# A minibinder against an Enterococcus PTS EIIA domain

The binder covers a surface that runs from a partly acidic loop, across a largely nonpolar patch of strands, to a helix bearing lysine and arginine side chains. This surface belongs to a PTS EIIA type-2 domain-containing protein from Enterococcus, and the 77-residue binder meets it mainly with helices 2 and 4.

Target sequence: MIDNFVELFDQMSLASKVATYEWISQQVFPTSKEKAQAIQQVLFEREEAGDIQIEEGVILPHLEHPILAKTQVWVIRPQQPITEWSERISKVELLIVVLLAENETLAVKRQLADFMRQLADPDYLDELKAGNFTER

Starting binder: VTLEEVLEEIKSQDPKFAELAAWNVRFAVDVMEDMGVPESVKQEYYKKVRKFLKEFDYSKTAAAFNLGIRRILYSFV

Folding the sequences together gives this model.
Amino acid sequence: MIDNFVELFDQMSLASKVATYEWISQQVFPTSKEKAQAIQQVLFEREEAGDIQIEEGVILPHLEHPILAKTQVWVIRPQQPITEWSERISKVELLIVVLLAENETLAVKRQLADFMRQLADPDYLDELKAGNFTER
Amino acid sequence: VTLEEVLEEIKSQDPKFAELAAWNVRFAVDVMEDMGVPESVKQEYYKKVRKFLKEFDYSKTAAAFNLGIRRILYSFV
Repeated sequence: MIDNFVELFDQMSLASKVATYEWISQQVFPTSKEKAQAIQQVLFEREEAGDIQIEEGVILPHLEHPILAKTQVWVIRPQQPITEWSERISKVELLIVVLLAENETLAVKRQLADFMRQLADPDYLDELKAGNFTER
Repeated sequence: VTLEEVLEEIKSQDPKFAELAAWNVRFAVDVMEDMGVPESVKQEYYKKVRKFLKEFDYSKTAAAFNLGIRRILYSFV
């Protein structure tokens, strides 16, 4: 994995936005269909509110919600690019999911800021898309 | 200048640009406040964000816009 703050999910068999958000939601709440559905709805609402693309073929699904127990960053690289993701996004090769817990500590927020800083480097994003998960 | 004024300027843009950028700016300010940075540093950040909002070529992509926002954040936190 990249480090203990960032979780990697490589070679994922995900075929659509719906399947992807369902999978993410179930991973966050595997024993509560209601909580998983709540998270899933927020992911859809955030994407409807604005374009989440941060680079060609790279999206940053994100949410902040009181039911999240901890802050997590997930890097998801599908086995095959997800085509026809949405009307705005024809292809997804990499997802960077940010799950921000409310009332998070400064230490964790700085870890998230450090990671977000790395996303401003296009070489780093190219490495992630290629399956190279070396950090820093 | 206040955070809410900057967020309103972001929201006045095309909806496709507004949400992620506003989220990033709010996060950056939240981190700066928790770090205890002087008000003058926050004002410098707001000034750079506002300059970017005025100068950005809105015929470009959301990815280009969000990259610009992240690069400003990178210089402060």

All structures and binding outcomes here are computed predictions, and none comes from an assay. Each step applies mutations to the best binder so far, called the incumbent.

## Step 1: positions 15, 27 and 31

The mutations are Pro15 to Val, Phe27 to Tyr and Val31 to Ile, all in helix 2. Phe27 rests against target Lys109, Leu112 and Ala113, while the other two only graze the target. The set greatly weakens predicted binding and is dropped.

No reliable complex emerges. A hydroxyl may be unwelcome in the nonpolar surroundings of position 27, but the three effects cannot be separated.

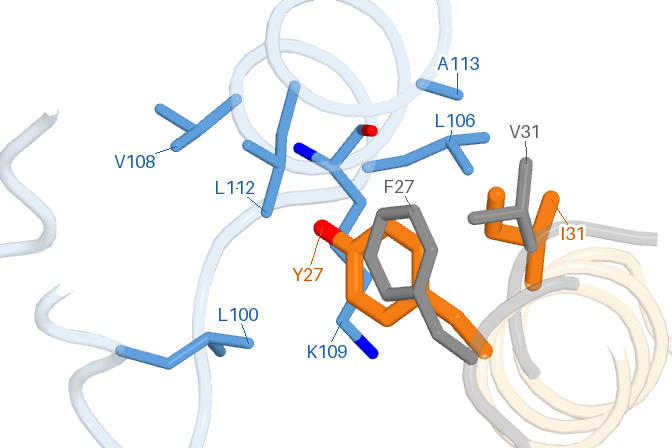
Phe27 to Tyr and Val31 to Ile near target Leu106, Lys109 and Leu112, with old side chains gray, new ones orange and target residues blue. In every panel, a dashed line is a polar contact in that particular model; the text goes by what most predictions agree on, which may be fewer bonds.

## Step 2: positions 34, 35 and 40

In helix 2, Asp34 forms a salt bridge with target Lys109, Met35 lies against target Arg110, and both touch target Leu106. Ser40, in helix 3, has no lasting contact. With Asp34 to Glu, Met35 to Glu and Ser40 to Glu, predicted binding comes out stronger than for the incumbent, and all three carry forward.

Glu34 keeps the old contacts, Glu35 now pairs with target Arg110, and Glu40 stays off the interface. Better charge matching with the target's basic helix is a likely reason, although no mutation is tested alone.

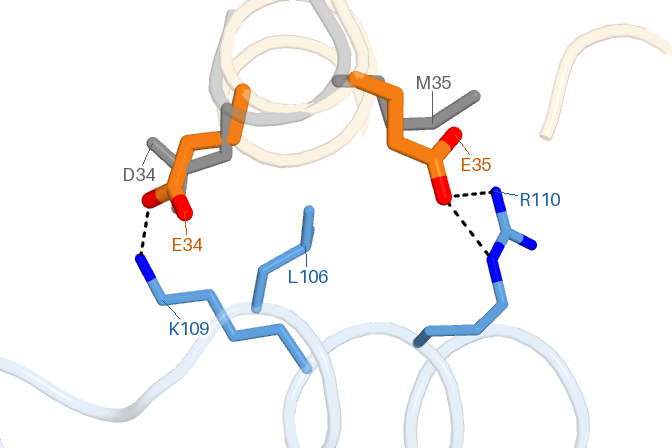
Asp34 to Glu and Met35 to Glu beside target Leu106, Lys109 and Arg110.

## Step 3: positions 15 and 63

Two changes are made to the binder: Pro15 to Arg and Ala63 to Leu. Pro15 skims target Ala49 and Gly50, and Ala63, in helix 4, sits against target Gln53, Ile54 and Glu55. The predicted outcome for binding is a decline, so the incumbent stays.

Arg15 hydrogen bonds to the backbone of target Glu48 and Leu63 keeps the same neighbours, but binder Asn66 loses its bond to target Gln53. The bulkier leucine may push helix 4 away from the target loop.

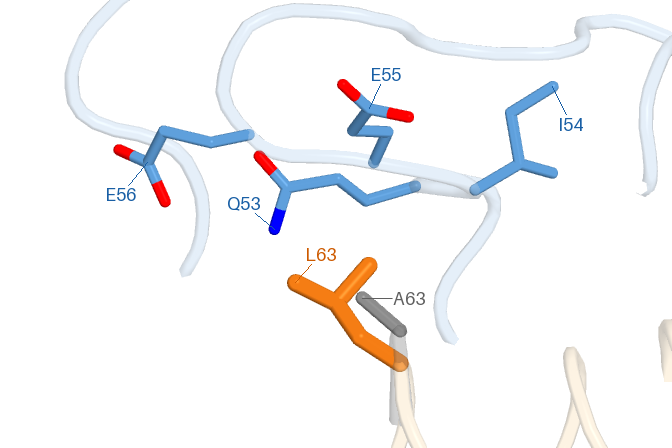
Ala63 to Leu against the target loop from Gln53 to Glu56.

## Step 4: positions 31 and 70

This step combines Val31 to Leu, at a marginal contact, with Arg70 to Pro in helix 4. Arg70 hydrogen bonds to the backbones of target Ile54 and Leu119. Predicted affinity shows a large decline from the incumbent, and the pair is discarded.

Leu31 remains marginal, and Pro70 makes no persistent contact. Proline cannot donate those hydrogen bonds and tends to break helices, which makes it the likelier cause.

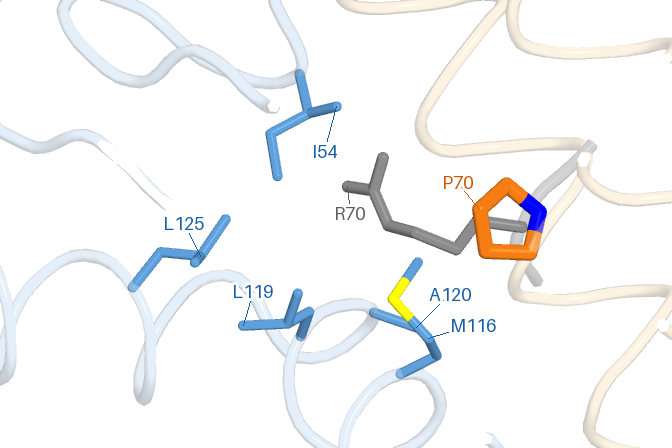
Arg70 to Pro near target Ile54, Leu119 and Ala120.

## Step 5: positions 19 and 23

In helix 2, Glu19 forms a salt bridge with target Arg46, hydrogen bonds to target His62 and touches target Ala49. Trp23 lies on target His62 and Val98. Mutating Glu19 to Ile and Trp23 to Gln sharply weakens modelled binding, and neither is kept.

The binder cannot be placed with confidence. The pair puts a nonpolar group at a charged site and a polar one at a largely nonpolar site, so either could be responsible.

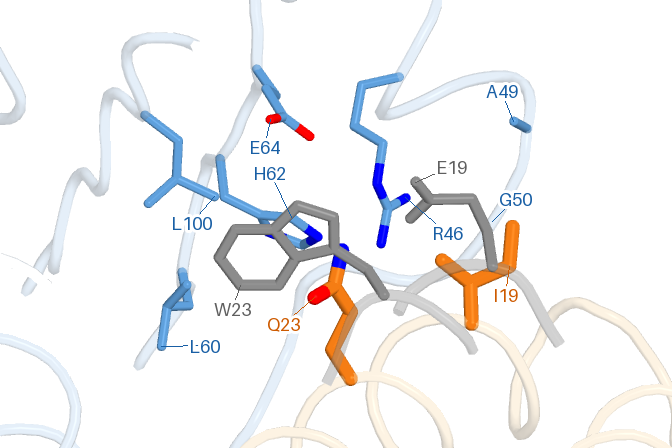
Glu19 to Ile and Trp23 to Gln near target Arg46, Leu60 and His62.

## Step 6: positions 16, 62 and 74

Lys16, in helix 2, shares a backbone hydrogen bond with target Asp51. In helix 4, Ala62 touches that same aspartate, and Tyr74 covers target Ala113, Met116 and Arg117. With Lys16 to Arg, Ala62 to Met and Tyr74 to Glu, computed binding comes out far weaker than for the incumbent, which stays.

There is no dependable pose to inspect. Methionine may crowd the target loop, and glutamate is probably a poor substitute for an aromatic ring on the target helix.

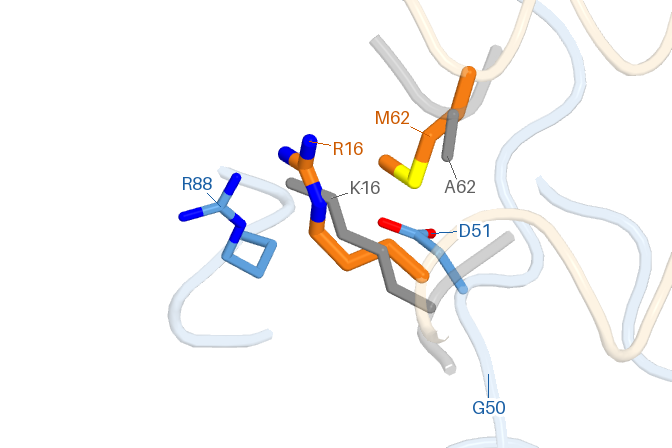
Lys16 to Arg and Ala62 to Met near target Gly50, Asp51 and Arg88.

## Step 7: positions 19, 23 and 74

The binder receives Glu19 to Asp, Trp23 to Leu and Tyr74 to Trp. The main target partners of the old residues are Arg46 and His62, His62 and Val98, and Met116 and Arg117, respectively. The predicted outcome is a steep decline in binding, and the set is rejected.

Asp19 keeps the polar bonds but loses target Ala49, Leu23 loses target Val98, and Trp74 moves to target Ala120 and Asp121. Preserving charge or hydrophobicity seems insufficient when side-chain shapes change.

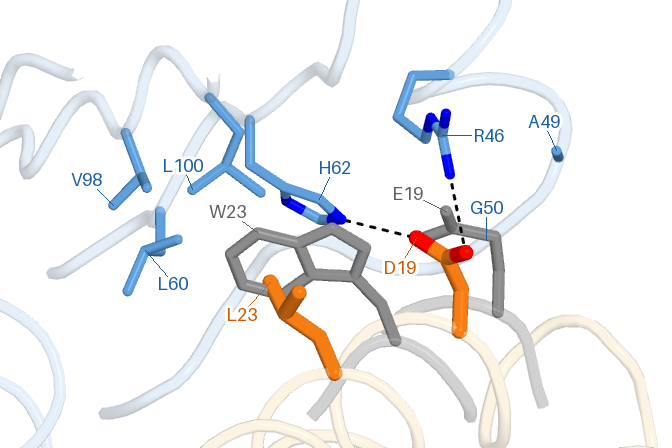
Glu19 to Asp and Trp23 to Leu near target Arg46, His62 and Val98.

## Step 8: positions 16, 20 and 23

Helix 2 takes Lys16 to Phe, Leu20 to Tyr and Trp23 to Ile. Leu20 nestles against target Ile52 and His62, between the Lys16 backbone bond and the Trp23 contact with the target strands. Expected affinity falls far below that of the incumbent, which is retained.

No trustworthy arrangement is found. Tyrosine may fit the leucine site poorly, and isoleucine offers much less surface than tryptophan.

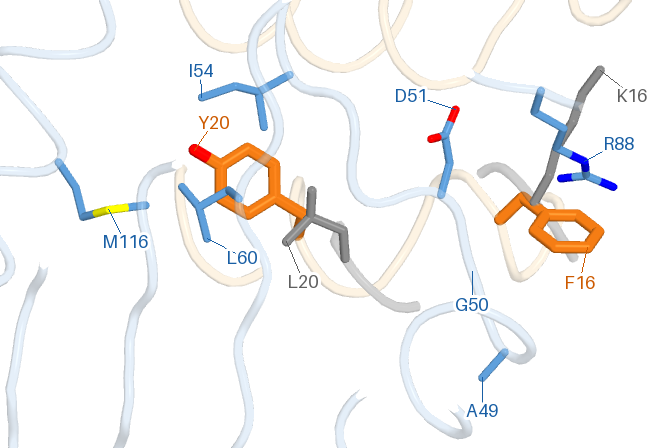
Leu20 to Tyr and Lys16 to Phe near target Asp51, Ile54 and Leu60.

## Step 9: positions 23, 63 and 71

Trp23 sits on the target strands, Ala63 faces the target loop, and Arg71, in helix 4, brushes target Ala120 and Pro122. Together, Trp23 to Thr, Ala63 to His and Arg71 to Leu greatly weaken predicted binding and are dropped.

The pose is too uncertain to give contacts. Losing the large ring at 23 and adding bulk at 63 are both plausible causes.

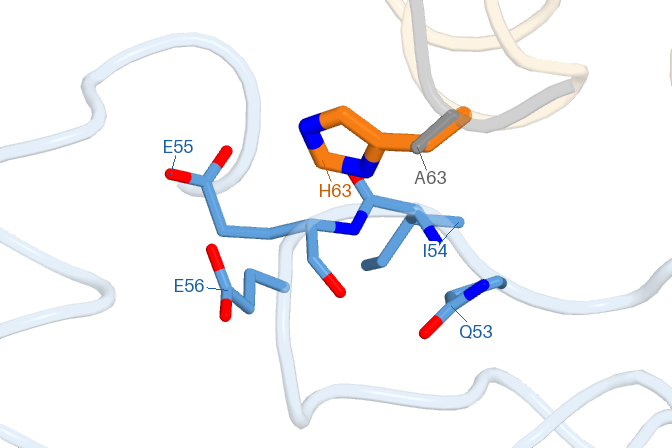
Ala63 to His near target Gln53 to Glu56, with the variant overlaid on the earlier design's pose.

## Step 10: positions 52 and 67

Phe52, in helix 3, lies off the interface, and Leu67, in helix 4, only just reaches target Ala120. With Phe52 to Tyr and Leu67 to Arg, modelled binding comes out stronger than for the incumbent, and both carry forward.

Arg67 forms a salt bridge with target Glu55, as binder Arg70 now does too. Tyr52 remains out of contact, so positive charge beside the acidic loop is the likelier explanation, though it is not isolated.

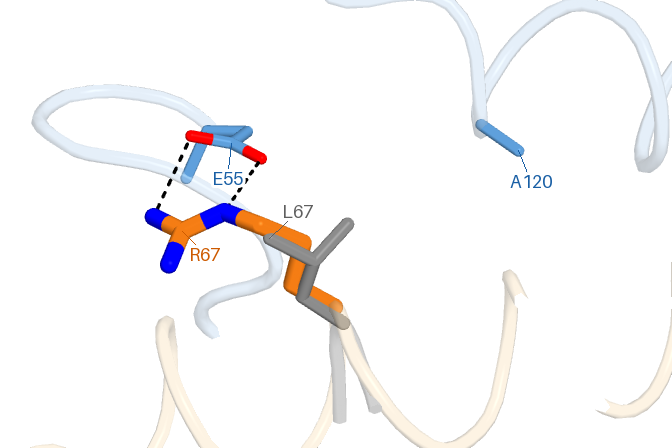
Leu67 to Arg with target Glu55 and Ala120.

## Step 11: positions 20 and 30

Two changes are made to helix 2: Leu20 to Ser and Asp30 to Trp. Leu20 contacts target Ile52 and His62, and Asp30 pairs with target Lys109. The predicted outcome for binding is a large decline, and neither is adopted.

No convincing complex results. Serine presumably gives up nonpolar packing, while tryptophan cannot supply the salt bridge.

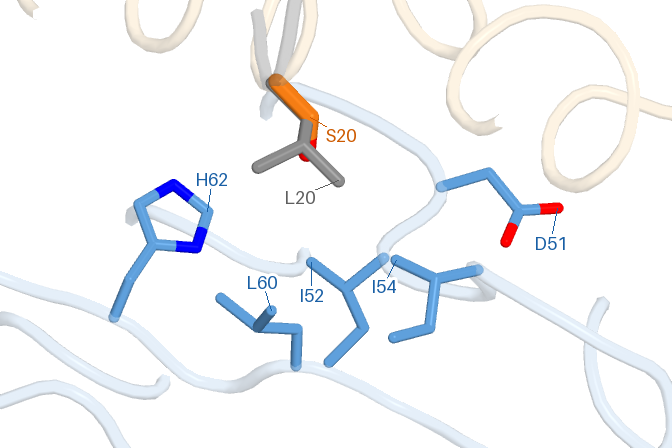
Leu20 to Ser near target Ile52 and His62, with the variant overlaid on the earlier design's pose.

## Step 12: positions 28 and 45

The mutations are Ala28 to Val in helix 2 and Tyr45 to Met in helix 3, where neither old residue consistently touches the target. Predicted affinity shows an improvement over the incumbent, and both carry forward.

The new residues also stay off the interface, so their contacts do not explain the gain. Binder Phe27 now reaches target Leu100 and binder Val77 reaches target Ala113, perhaps through altered packing within the binder.

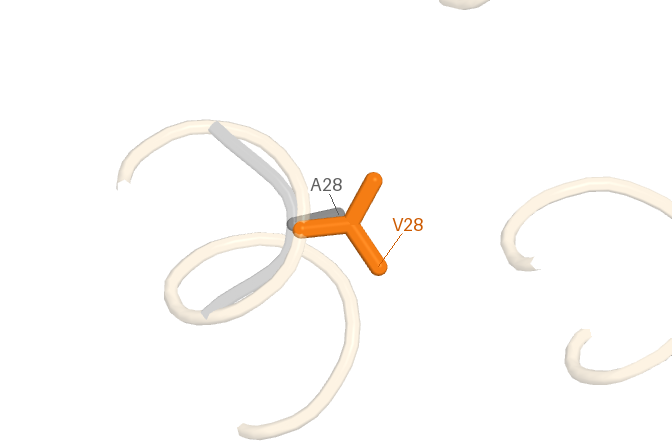
Ala28 to Val, with no target residue near enough to draw.

## Step 13: positions 71 and 74

In the incumbent, Arg71 leans on target Ala120 and hydrogen bonds to its backbone, while Tyr74 lies on target Met116 and Arg117. Mutating Arg71 to Met and Tyr74 to Trp weakens predicted binding, and the pair is set aside.

Met71 loses the bond and most of the contact, while Trp74 adds target Ala113. The larger ring may fit less well, or fail to offset what is lost at 71.

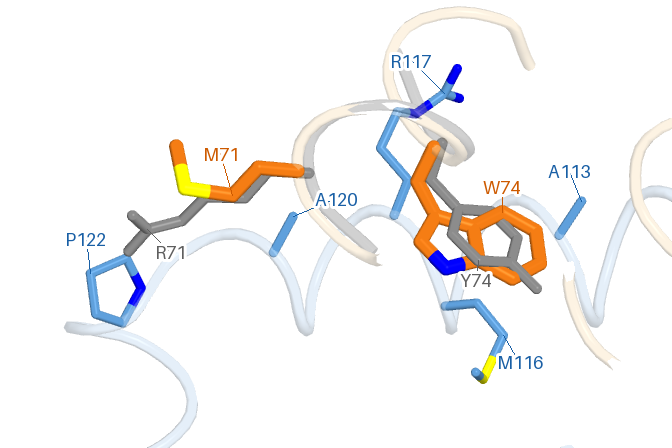
Tyr74 to Trp and Arg71 to Met near target Met116, Arg117 and Ala120.

## Step 14: positions 31 and 71

Val31 lightly touches target Lys109 and Arg110, and Arg71 holds target Ala120. With Val31 to Tyr and Arg71 to Phe, computed binding comes out about equal to that of the incumbent, which stays.

Tyr31 spreads over target Leu106, Lys109, Arg110 and Ala113, whereas Phe71 leaves the interface. A gain and a loss may cancel, or both effects may be small.

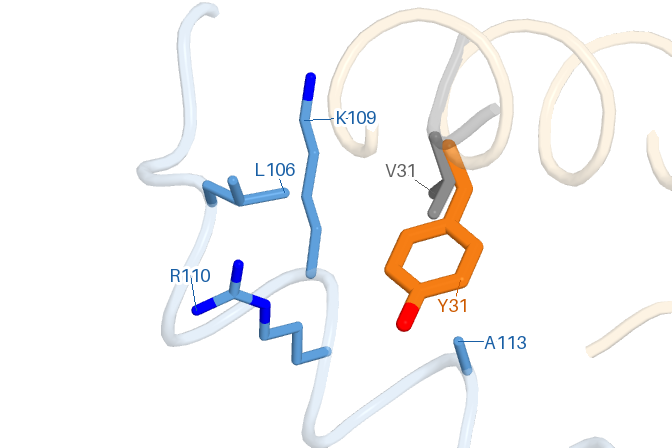
Val31 to Tyr among target Leu106, Lys109, Arg110 and Ala113.

## Step 15: positions 23 and 74

The binder receives Trp23 to Gln and Tyr74 to Asp. The first ring rests on target His62 and Val98, the second on target Met116 and Arg117. The predicted outcome is a severe decline in binding, and both mutations are discarded.

Gln23 touches target Leu60 and Asp74 pairs with target Arg117, but the binder shifts and loses its backbone bond to target Asp51. The rings probably help seat the helices in a way that a salt bridge does not replace.

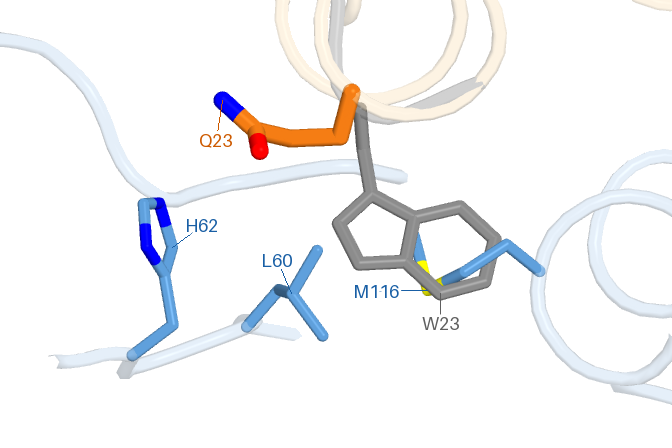
Trp23 to Gln near target Leu60, His62 and Met116, with the old binder overlaid on the new pose.

## Step 16: positions 19 and 66

This step pairs Glu19 to Trp with Asn66 to Tyr. Glu19 bonds to target Arg46 and His62, while Asn66, in helix 4, bonds to the backbone of target Gln53 and touches target Ile54. Expected affinity drops far below that of the incumbent, so neither is kept.

Trp19 lies against target Arg46 and Tyr66 against target Ile54, but the polar bonds are gone. Aromatic contact appears to be a poor exchange for them.

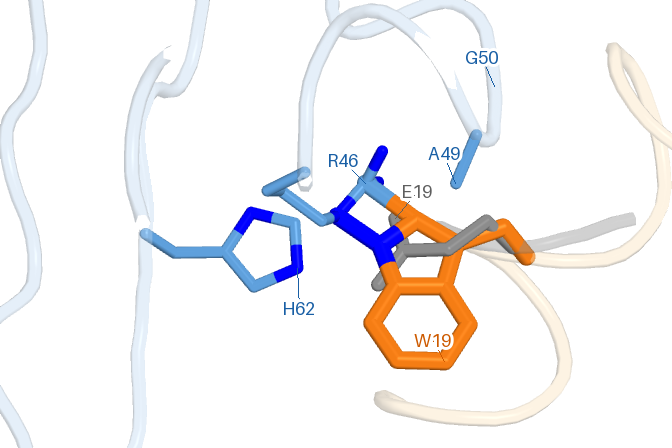
Glu19 to Trp near target Arg46, Ala49 and His62.

## Step 17: positions 70 and 77

Arg70 links the backbones of target Ile54 and Leu119 and pairs with target Glu55. The terminal Val77 touches target Ala113, and its backbone bonds to target Arg110 and Arg117. Mutating Arg70 to Lys and Val77 to Glu greatly weakens predicted binding, and the incumbent stays.

Glu77 forms salt bridges with both arginines, but Lys70 loses target Ile54 and Glu55. Lysine probably cannot span loop and helix as arginine's broad guanidinium group does, though losing the valine may also contribute.

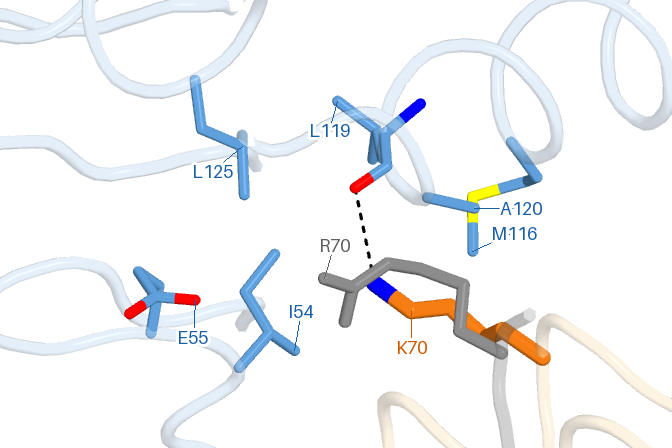
Arg70 to Lys near target Ile54, Glu55 and Leu119.

## The final design

The best design comes from step 12 and is predicted to bind far better than the start, with a confidently modelled interface. It carries Ala28 to Val, Asp34 to Glu, Met35 to Glu, Ser40 to Glu, Tyr45 to Met, Phe52 to Tyr and Leu67 to Arg.

Final binder: VTLEEVLEEIKSQDPKFAELAAWNVRFVVDVMEEEGVPEEVKQEMYKKVRKYLKEFDYSKTAAAFNRGIRRILYSFV

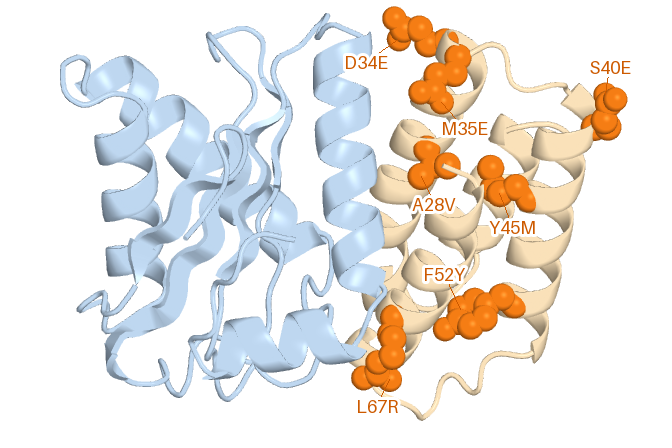
The whole final complex, with the target pale blue, the binder pale orange and side chains that differ from the start as orange spheres.

## What this target wants

Because mutations come in groups, preferences at single positions are inferences. The predictions favor a nonpolar centre of binder Leu20, Trp23 and Phe27, with Tyr74 on the target helix. Around it they favor matched charges: glutamate at binder position 19 for target Arg46 and His62, acids at 30, 34 and 35 for target Lys109 and Arg110, and arginines at 67 and 70 for target Glu55. They also favor keeping binder Asn66 and Arg70 bonded to the target backbone, with small residues at 62 and 63. Positions off the interface, such as 28 and 45, can matter too.

The predictions disfavor shrinking binder Trp23, adding bulk against the target loop, putting proline or lysine at 70, and placing an acid or tryptophan at 74.